The target is a winged helix-turn-helix domain-containing protein from Pseudomonadota.

Target sequence: MSEIIGTNAGTIWRYLDKHGPTTVAKLIRETGVDEKTIQRSIGWLAQEDKVTIELVNRAETIALK

Starting antibody Fv, with each chain numbered sequentially: VH: QVQLQQSGAELVRAGSSVKMSCKASGYNSDNHAINWVKQRPGQGLEWIGYILQKNGQASYNEKFKGKTTLTVDRSSSTAYMQLRSLTSEDAAVYFCARQDFVLLAGSDPYETSWGQGTTLTVSS VL: DIQMTQTTSSLSASLGDRVTISCRASQDISRFLNWYQQKPDGTVKLLIYYASKLASGVPSRFSGSGSGTDYSLTISNLEHEDIATYFCQQDLGDTSTFGGGTKLEIK

Predicted structure:
């Protein structure tokens, strides 16, 4: 597993803990991290059963369980 | 605290192009996006698009594709917006803006920074 | 495209009043809604994000509420510094749209 993916997964987790639910689009705009890396880091969190992922009007929405 | 300083007012002839700048100062990281917003006189705000400082990846409002090009100079923390084929409809104030969360010391205040705006006037 | 509607374009209120500004989305935006203040000199700042969360440094007399398609900003105990235009913004997807704005005057 890339250290970059694990590091960004931790950043996303802290974001969700502090600011509540977000979208992939917002994460890209606010972190400046490319979509591919964001998606892989969300996959890390989902595999660890840490987040829910839902589509709202074609936007991927991520929240802590 | 990041501050965004935008280039000065422009008076430009219809049909030509203009390029304006947005420079970040203060605490500065290339891990963020710069958003651009248009405001015509007496009108509301209209989102143009964003550009990622780190890699120059941009996303545009469909209305502004073909009208605008967003670029960055990674070495100077400066973002640029070029408008082409200017018409009177392009006369407006243009803002740059970014949203950050502060990772240092474990504090994550949700903050924004908006530039002061660049006024564009288009002459016939 | 998600349209954002602020039906009240201007309102006037007295110091100390409580006012509520409404914003409606054309589609469900799941609370991905922000409120901005634009002062008469043109400066813009974020007041509220995710429908109800207060941005850094914003006085607690500002509050946001709503869900689905209907949202509101409430300003309690109006002060002279609250003279501004208030915009809602949806930021659910890769694109974003603003409402038309509501100009607040203090009399």
């Amino acid at each position: 597993m890339s250290e970059i993916i694990g590091t960004n997964a931790g950043t996303i987790w802290r974001y969700l803990d502090k600011h509540g639910p977000t979208t992939v689009a917002k994460l890209i705009r606010e972190t400046g991290v490319d979509e591919k890396t964001i998606q892989r880091s969300i996959g890390w969190l989902a595999q660890e059963d840490k987040v829910t992922i839902e589509l709202v009007n074609r936007a991927e929405t991520i929240a802590l369980k | 605290q990041v501050q965004l300083q935008q280039s000065g007012a422009e008076l430009v002839r219809a049909g030509s192009s203009v390029k304006m700048s947005c420079k970040a100062s203060g605490y500065n990281s290339d891990n963020h996006a710069i958003n651009w917003v248009k405001q015509r006189p007496g009108q509301g705000l209209e989102w143009i698009g964003y550009i990622l400082q780190k890699n120059g990846q941009a996303s545009y409002n469909e209305k502004f594709k073909g009208k605008t090009t967003l670029t960055v100079d990674r070495s100077s923390s400066t973002a640029y917006m070029q408008l082409r084929s200017l018409t009177s409809e392009d006369a407006a104030v243009y803002f740059c803006a970014r949203q950050d969360f502060v990772l240092l010391a474990g504090s994550d205040p949700y903050e924004t920074s908006w530039g002061q705006g660049t006024t564009l006037t288009v002459s016939s | 495209d998600i349209q954002m509607t602020q039906t009240t374009s201007s309102l006037s209120a007295s110091l100390g009043d409580r006012v509520t500004i409404s914003c409606r989305a054309s589609q469900d935006i799941s609370r991905f809604l922000n409120w901005y203040q634009q002062k008469p000199d043109g400066t813009v700042k974020l007041l509220i994000y995710y429908a109800s969360k207060l941005a850094s440094g914003v006085p607690s007399r500002f509050s946001g509420s709503g869900s689905g398609t209907d949202y509101s900003l409430t300003i309690s105990n109006l002060e002279h510094e609250d003279i501004a235009t208030y915009f809602c913004q949806q930021d659910l997807g890769d694109t974003s749209t603003f409402g038309g704005g509501t100009k607040l005057e203090i009399k």

All structures and effects on binding here are computed, not measured.

Trial 1. VL Y49, a framework residue, packs against the target's H19 and hydrogen-bonds to it. What does Y49F do?

Prediction: The modelled interface deteriorates, and the variant has no reliable pose. Phenylalanine keeps the ring but lacks the hydroxyl, so the hydrogen bond probably matters.

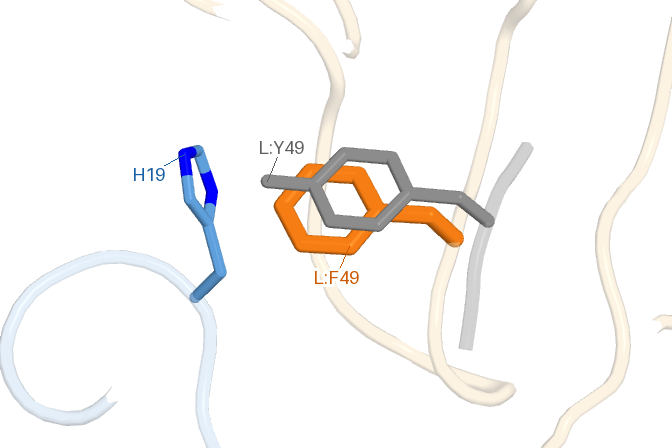
VL Y49F near the target's H19, with the old side chain gray, the new one orange and target residues blue. The close-ups each come from a single predicted structure, whose polar contacts are dashed; the discussion ignores those that don't recur across predictions.

Trial 2. VH Y110, in CDR-H3, lies against the target's H19 and E30 and hydrogen-bonds to K26 and E30. How does Y110N compare?

Prediction: The modelled interface is about the same, so the starting design stays. N110 hydrogen-bonds to H19, and VH P109 now packs there too, perhaps offsetting the lost ring.

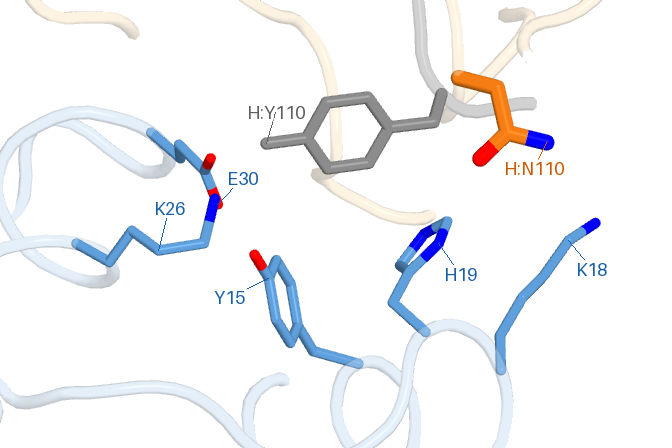
VH Y110N with the target's Y15, K18, H19, K26 and E30.

Trial 3. VH A33 meets the target's R29 through packing and a backbone hydrogen bond, while VH Q99 rests on E30. What follows from VH A33L/Q99E/Y110K, which also replaces the tyrosine touching H19, K26 and E30?

Prediction: The modelled interface deteriorates sharply, leaving no trustworthy pose. Leucine might crowd R29, but the three replacements cannot be judged separately.

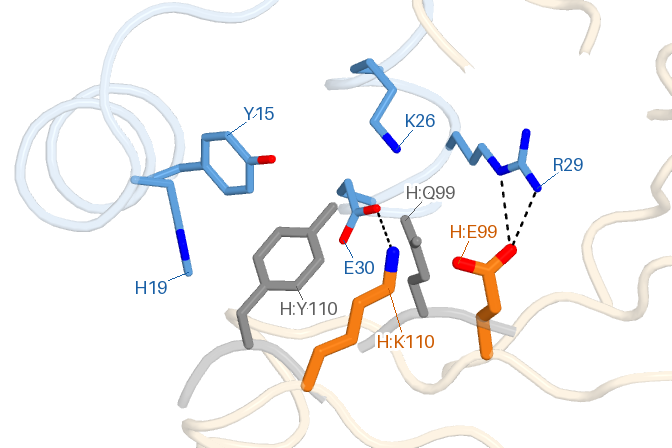
VH Y110K and Q99E with the target's Y15, H19, K26, R29 and E30.

Trial 4. VH L52, in CDR-H2, packs against the target's I28 and G32. What is the effect of L52N?

Prediction: The modelled interface improves greatly, making this the best design so far. N52 hydrogen-bonds to the backbone of the target's R29, and VH A33 gains packing on E30, although some contacts with K26 and E30 disappear elsewhere. Exposed backbone near the end of a helix probably suits an amide better than a hydrocarbon.

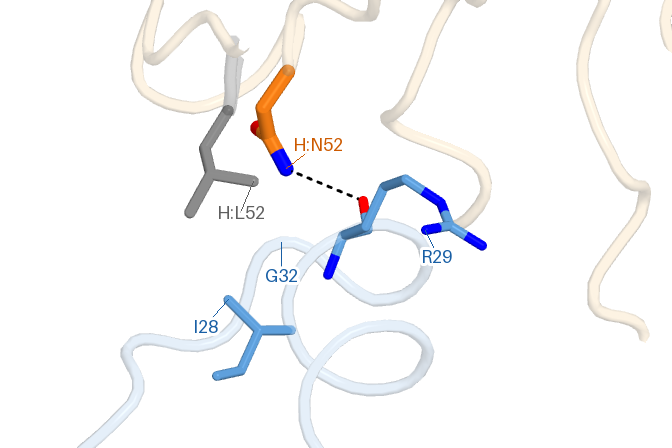
VH L52N with the target's I28, R29 and G32.

Trial 5. With N52 in place, VH Y110 packs on the target's Y15 and H19 and hydrogen-bonds to K26. How does Y110R fare?

Prediction: The modelled interface deteriorates. Arginine only grazes Y15 and H19, apparently making no useful bond in exchange for those of tyrosine.

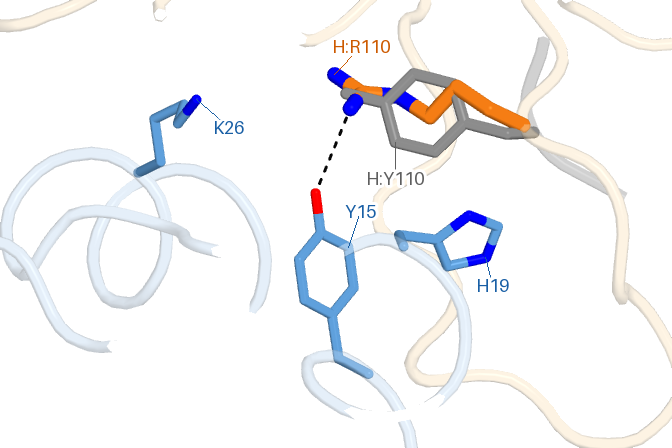
VH Y110R with the target's Y15, H19 and K26.

Trial 6. VH F101 packs on the target's Y15, VH D108 rests on K18, and VL Q27 brushes N57. What comes of VH F101I/D108W with VL Q27L?

Prediction: Little changes in the modelled interface, and the replacements are dropped. I101 still meets Y15, W108 packs on R14 and Y15 with a backbone hydrogen bond to H19, and L27 lies against N57. More contact need not mean a better design.

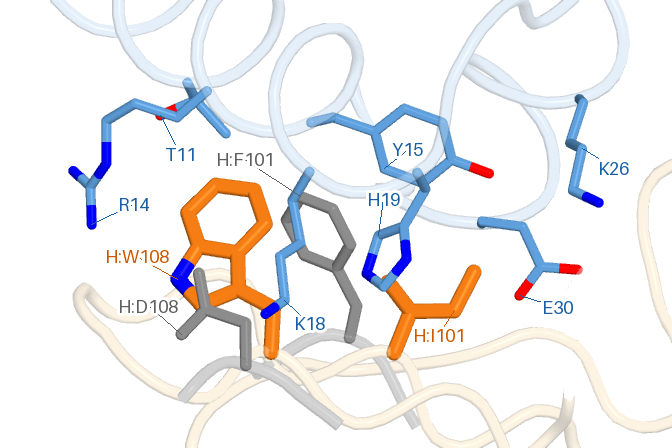
VH F101I and D108W with target residues including R14, Y15, K18 and H19.

Trial 7. What happens when VH Y110, still touching the target's Y15, H19 and K26, receives the replacement Y110K?

Prediction: The modelled interface holds roughly level, so tyrosine stays. K110 hydrogen-bonds to Y15 and packs on H19. Like asparagine, and unlike arginine, it finds a polar partner, which may explain why it is tolerated.

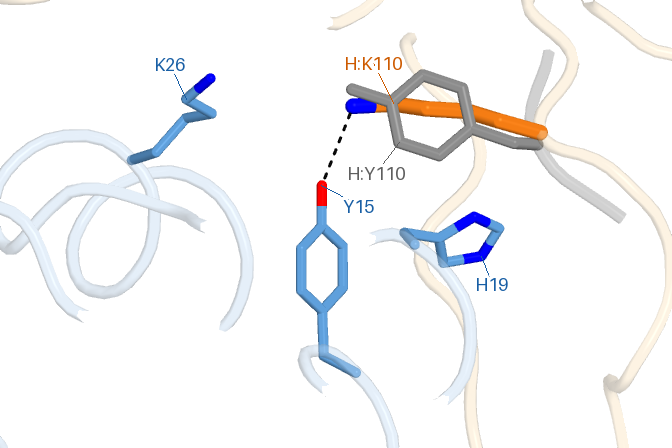
VH Y110K with the target's Y15, H19 and K26.

Trial 8. VH N55, in CDR-H2, makes only glancing contact with the target's G32. What does N55E do?

Prediction: A large deterioration of the modelled interface follows. E55 is just as peripheral, while packing is lost between VH A33 and the target's E30, and between VH D108 and K18. The local contacts do not explain so large an effect.

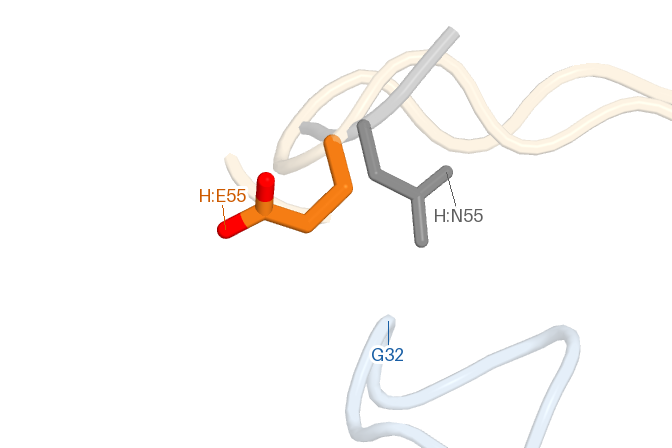
VH N55E beside the target's G32.

Trial 9. VL D91, in CDR-L3, forms salt bridges with the target's K26 and R29. How does D91Q compare?

Prediction: The modelled interface deteriorates severely, and no dependable pose emerges. Glutamine is longer and neutral, so the loss of charge pairing is a likely cause.

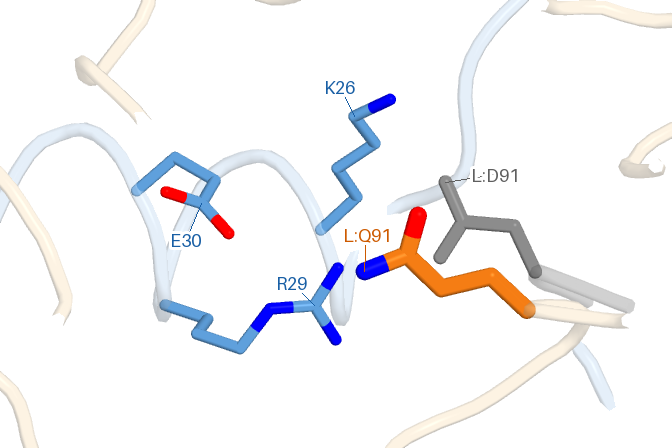
VL D91Q laid onto the earlier design's pose, with the target's K26, R29 and E30.

Trial 10. VH L103 skims the target's T11 and R14, VH Y110 contacts Y15, H19 and K26, and VL L92 packs on V56 and A59. What results from VH L103Q/Y110G with VL L92Y?

Prediction: The modelled interface deteriorates steeply and the pose is uncertain. Glycine removes a side chain and tyrosine adds bulk beside a small hydrophobic patch, but no single replacement can be blamed.

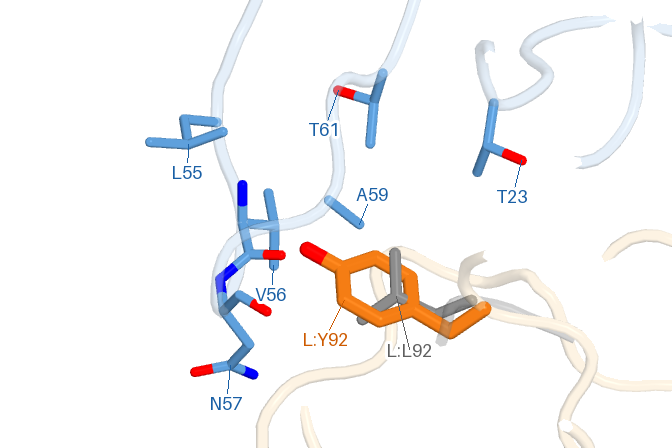
VL L92Y laid onto the earlier design's pose, with target residues including T23, V56 and A59.

Trial 11. In CDR-L1, VL Q27 grazes the target's N57, D28 hydrogen-bonds to N57 through its backbone, and S30 touches V56. How does VL Q27H/D28L/S30L fare?

Prediction: The modelled interface improves, and this becomes the best design so far. H27 packs on N57, L28 keeps the backbone bond, and L30 offers V56 a plausibly better hydrophobic partner. The pose also shifts: VH N52 moves its bond to the backbone of the target's G32, while VH N35 and Q99 gain hydrogen bonds to R29 and E30, respectively. The gain may therefore arise well beyond the edited loop.

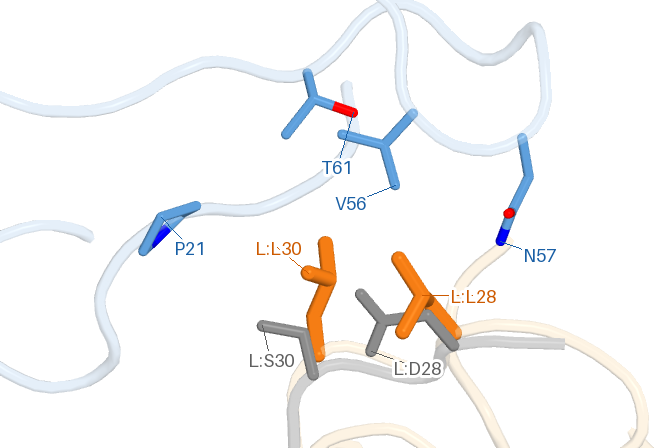
VL D28L and S30L, with the old binder laid onto the new pose, near the target's P21, V56, N57 and T61.

Trial 12. VL H27 now packs against the target's N57. What does the reversion H27Q do?

Prediction: The modelled interface deteriorates. Glutamine scarcely reaches N57, and VL L30 loses its packing on V56. In this design, histidine seems to help seat the loop.

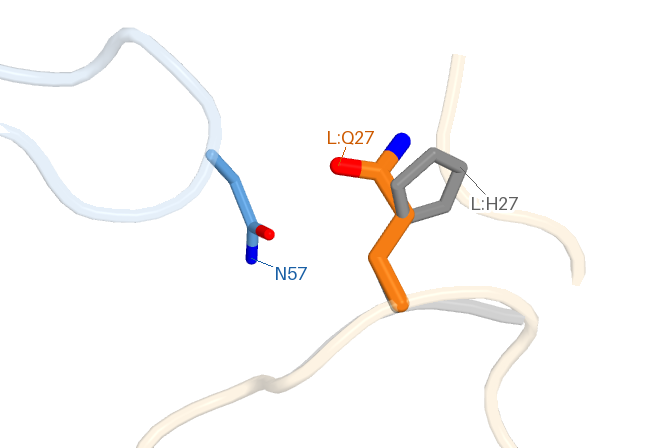
VL H27Q beside the target's N57.

Trial 13. VH Q99, in CDR-H3, hydrogen-bonds to the target's E30. What is the effect of Q99E alone?

Prediction: The modelled interface deteriorates markedly. E99 gains a salt bridge with the target's R29 but sits near the negative E30, and VL T95 loses its backbone bond to R29. Here, repulsion may outweigh the new attraction.

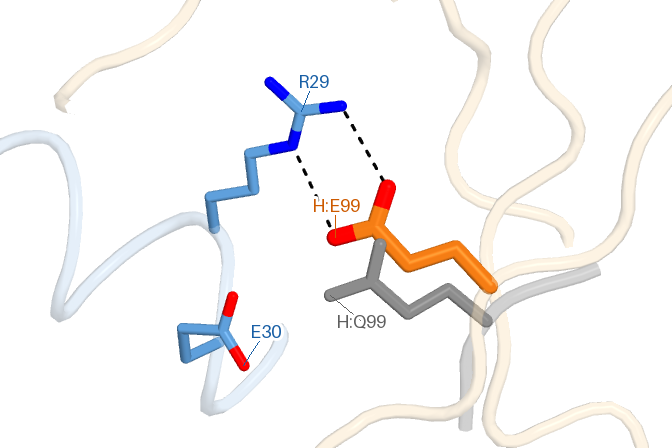
VH Q99E with the target's R29 and E30.

Trial 14. VL F32 packs on the target's Y15, H19, T22 and K26, VL D91 salt-bridges K26, and the backbone of VL T95 bonds to R29. What follows from VL F32Y/D91G/T95S?

Prediction: The result is a major deterioration of the modelled interface. Y32 adds hydrogen bonds to T22 and the P21 backbone but leaves H19, G91 retains only a backbone bond to K26, and S95 hardly meets R29. Losing the salt bridge is a plausible cause, as with D91Q, though it is not isolated here.

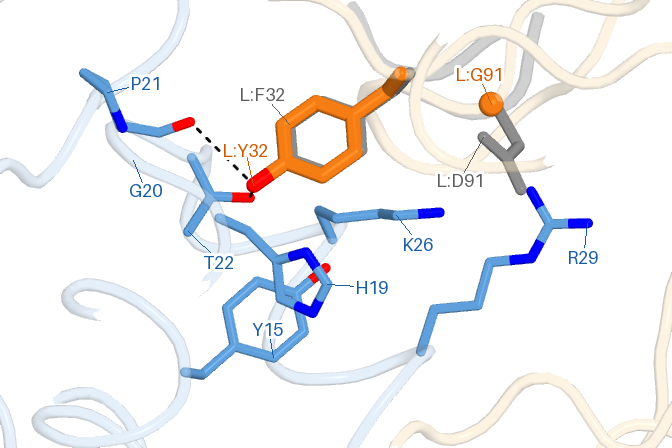
VL F32Y and D91G with target residues including H19, P21, T22 and K26.

Trial 15. VH F101 now lies across the target's E30, T31 and G32. How does F101T compare?

Prediction: The modelled interface deteriorates drastically, with no convincing pose. Isoleucine was tolerated within an earlier combination, so threonine may be too small or polar to cover this surface.

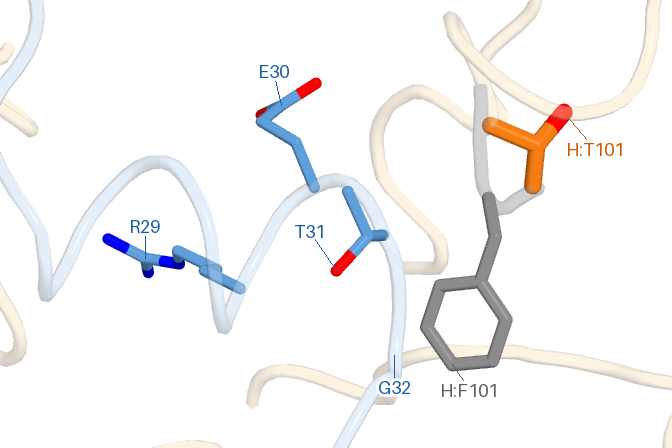
VH F101T with the target's R29, E30, T31 and G32.

Trial 16. VH Q99 and Y110 both hydrogen-bond to the target's E30, which Y110 also packs against, and VL H27 rests on N57. What comes of VH Q99E/Y110K with VL H27Q?

Prediction: The modelled interface improves, and all three replacements enter the best design so far. E99 packs on R29 and salt-bridges it, still close to E30. K110 only brushes E30, Q27 packs on and hydrogen-bonds to N57, and VL S96 gains a hydrogen bond to R29.

Two of these replacements were unfavorable alone, and Y110K was neutral in an earlier design. Lysine may ease the crowding of negative charge, but that is an inference. Context clearly matters, since Q99E/Y110K also appeared in trial 3, alongside A33L and without the later changes.

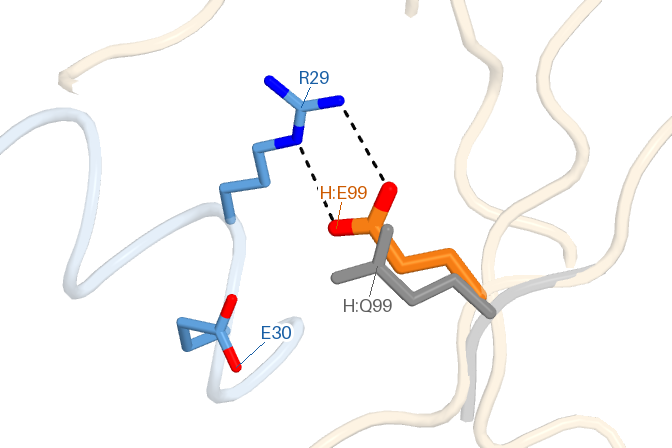
VH Q99E with the target's R29 and E30.

Trial 17. VH D100 grazes the target's E30, the backbone of VH L104 bonds to R14, and VL F32 packs on Y15, H19, T22 and K26. How does VH D100E/L104F with VL F32N fare?

Prediction: The modelled interface deteriorates. E100 makes no lasting target contact, F104 only skims R14, and N32 packs on and hydrogen-bonds to K26 alone. VH E99 also loses its salt bridge to R29. Reduced aromatic coverage may contribute, but the causes cannot be separated.

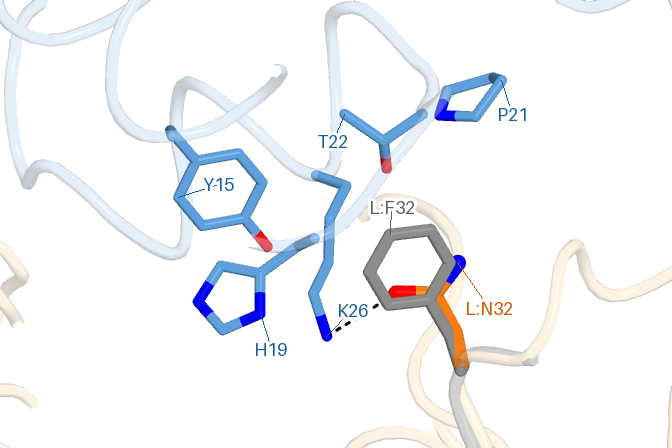
VL F32N with the target's Y15, H19, P21, T22 and K26.

The best design overall comes from trial 16 and carries VH L52N/Q99E/Y110K and VL D28L/S30L. Its modelled interface is confident and greatly improved over the start.

Final sequences: VH: QVQLQQSGAELVRAGSSVKMSCKASGYNSDNHAINWVKQRPGQGLEWIGYINQKNGQASYNEKFKGKTTLTVDRSSSTAYMQLRSLTSEDAAVYFCAREDFVLLAGSDPKETSWGQGTTLTVSS VL: DIQMTQTTSSLSASLGDRVTISCRASQLILRFLNWYQQKPDGTVKLLIYYASKLASGVPSRFSGSGSGTDYSLTISNLEHEDIATYFCQQDLGDTSTFGGGTKLEIK

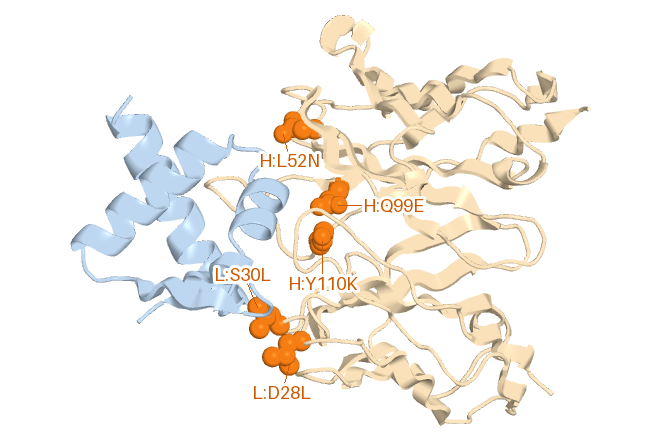
The final complex, with the target pale blue, the binder pale orange and side chains that differ from the start as orange spheres.

The predictions favor a binder that surrounds the target's helical K26, R29 and E30 with polar partners. VL D91 supplies an acid for K26, while VH N35, Y50 and E99 and the VL CDR-L3 loop converge on R29. They also favor a small amide at VH 52 for exposed target backbone, a sizeable hydrophobic side chain at VH 101, and phenylalanine at VL 32 against Y15, H19, T22 and K26. At the edge, leucines at VL 28 and 30, beside the target's N57 and V56, are favored as part of a combination.

The predictions argue against neutralizing VL D91, removing the VL Y49 hydroxyl, or placing glutamate at VH 55, threonine at VH 101 or arginine at VH 110. Glutamate at VH 99, close to the target's E30, is favored only in the company of VH K110 and VL Q27.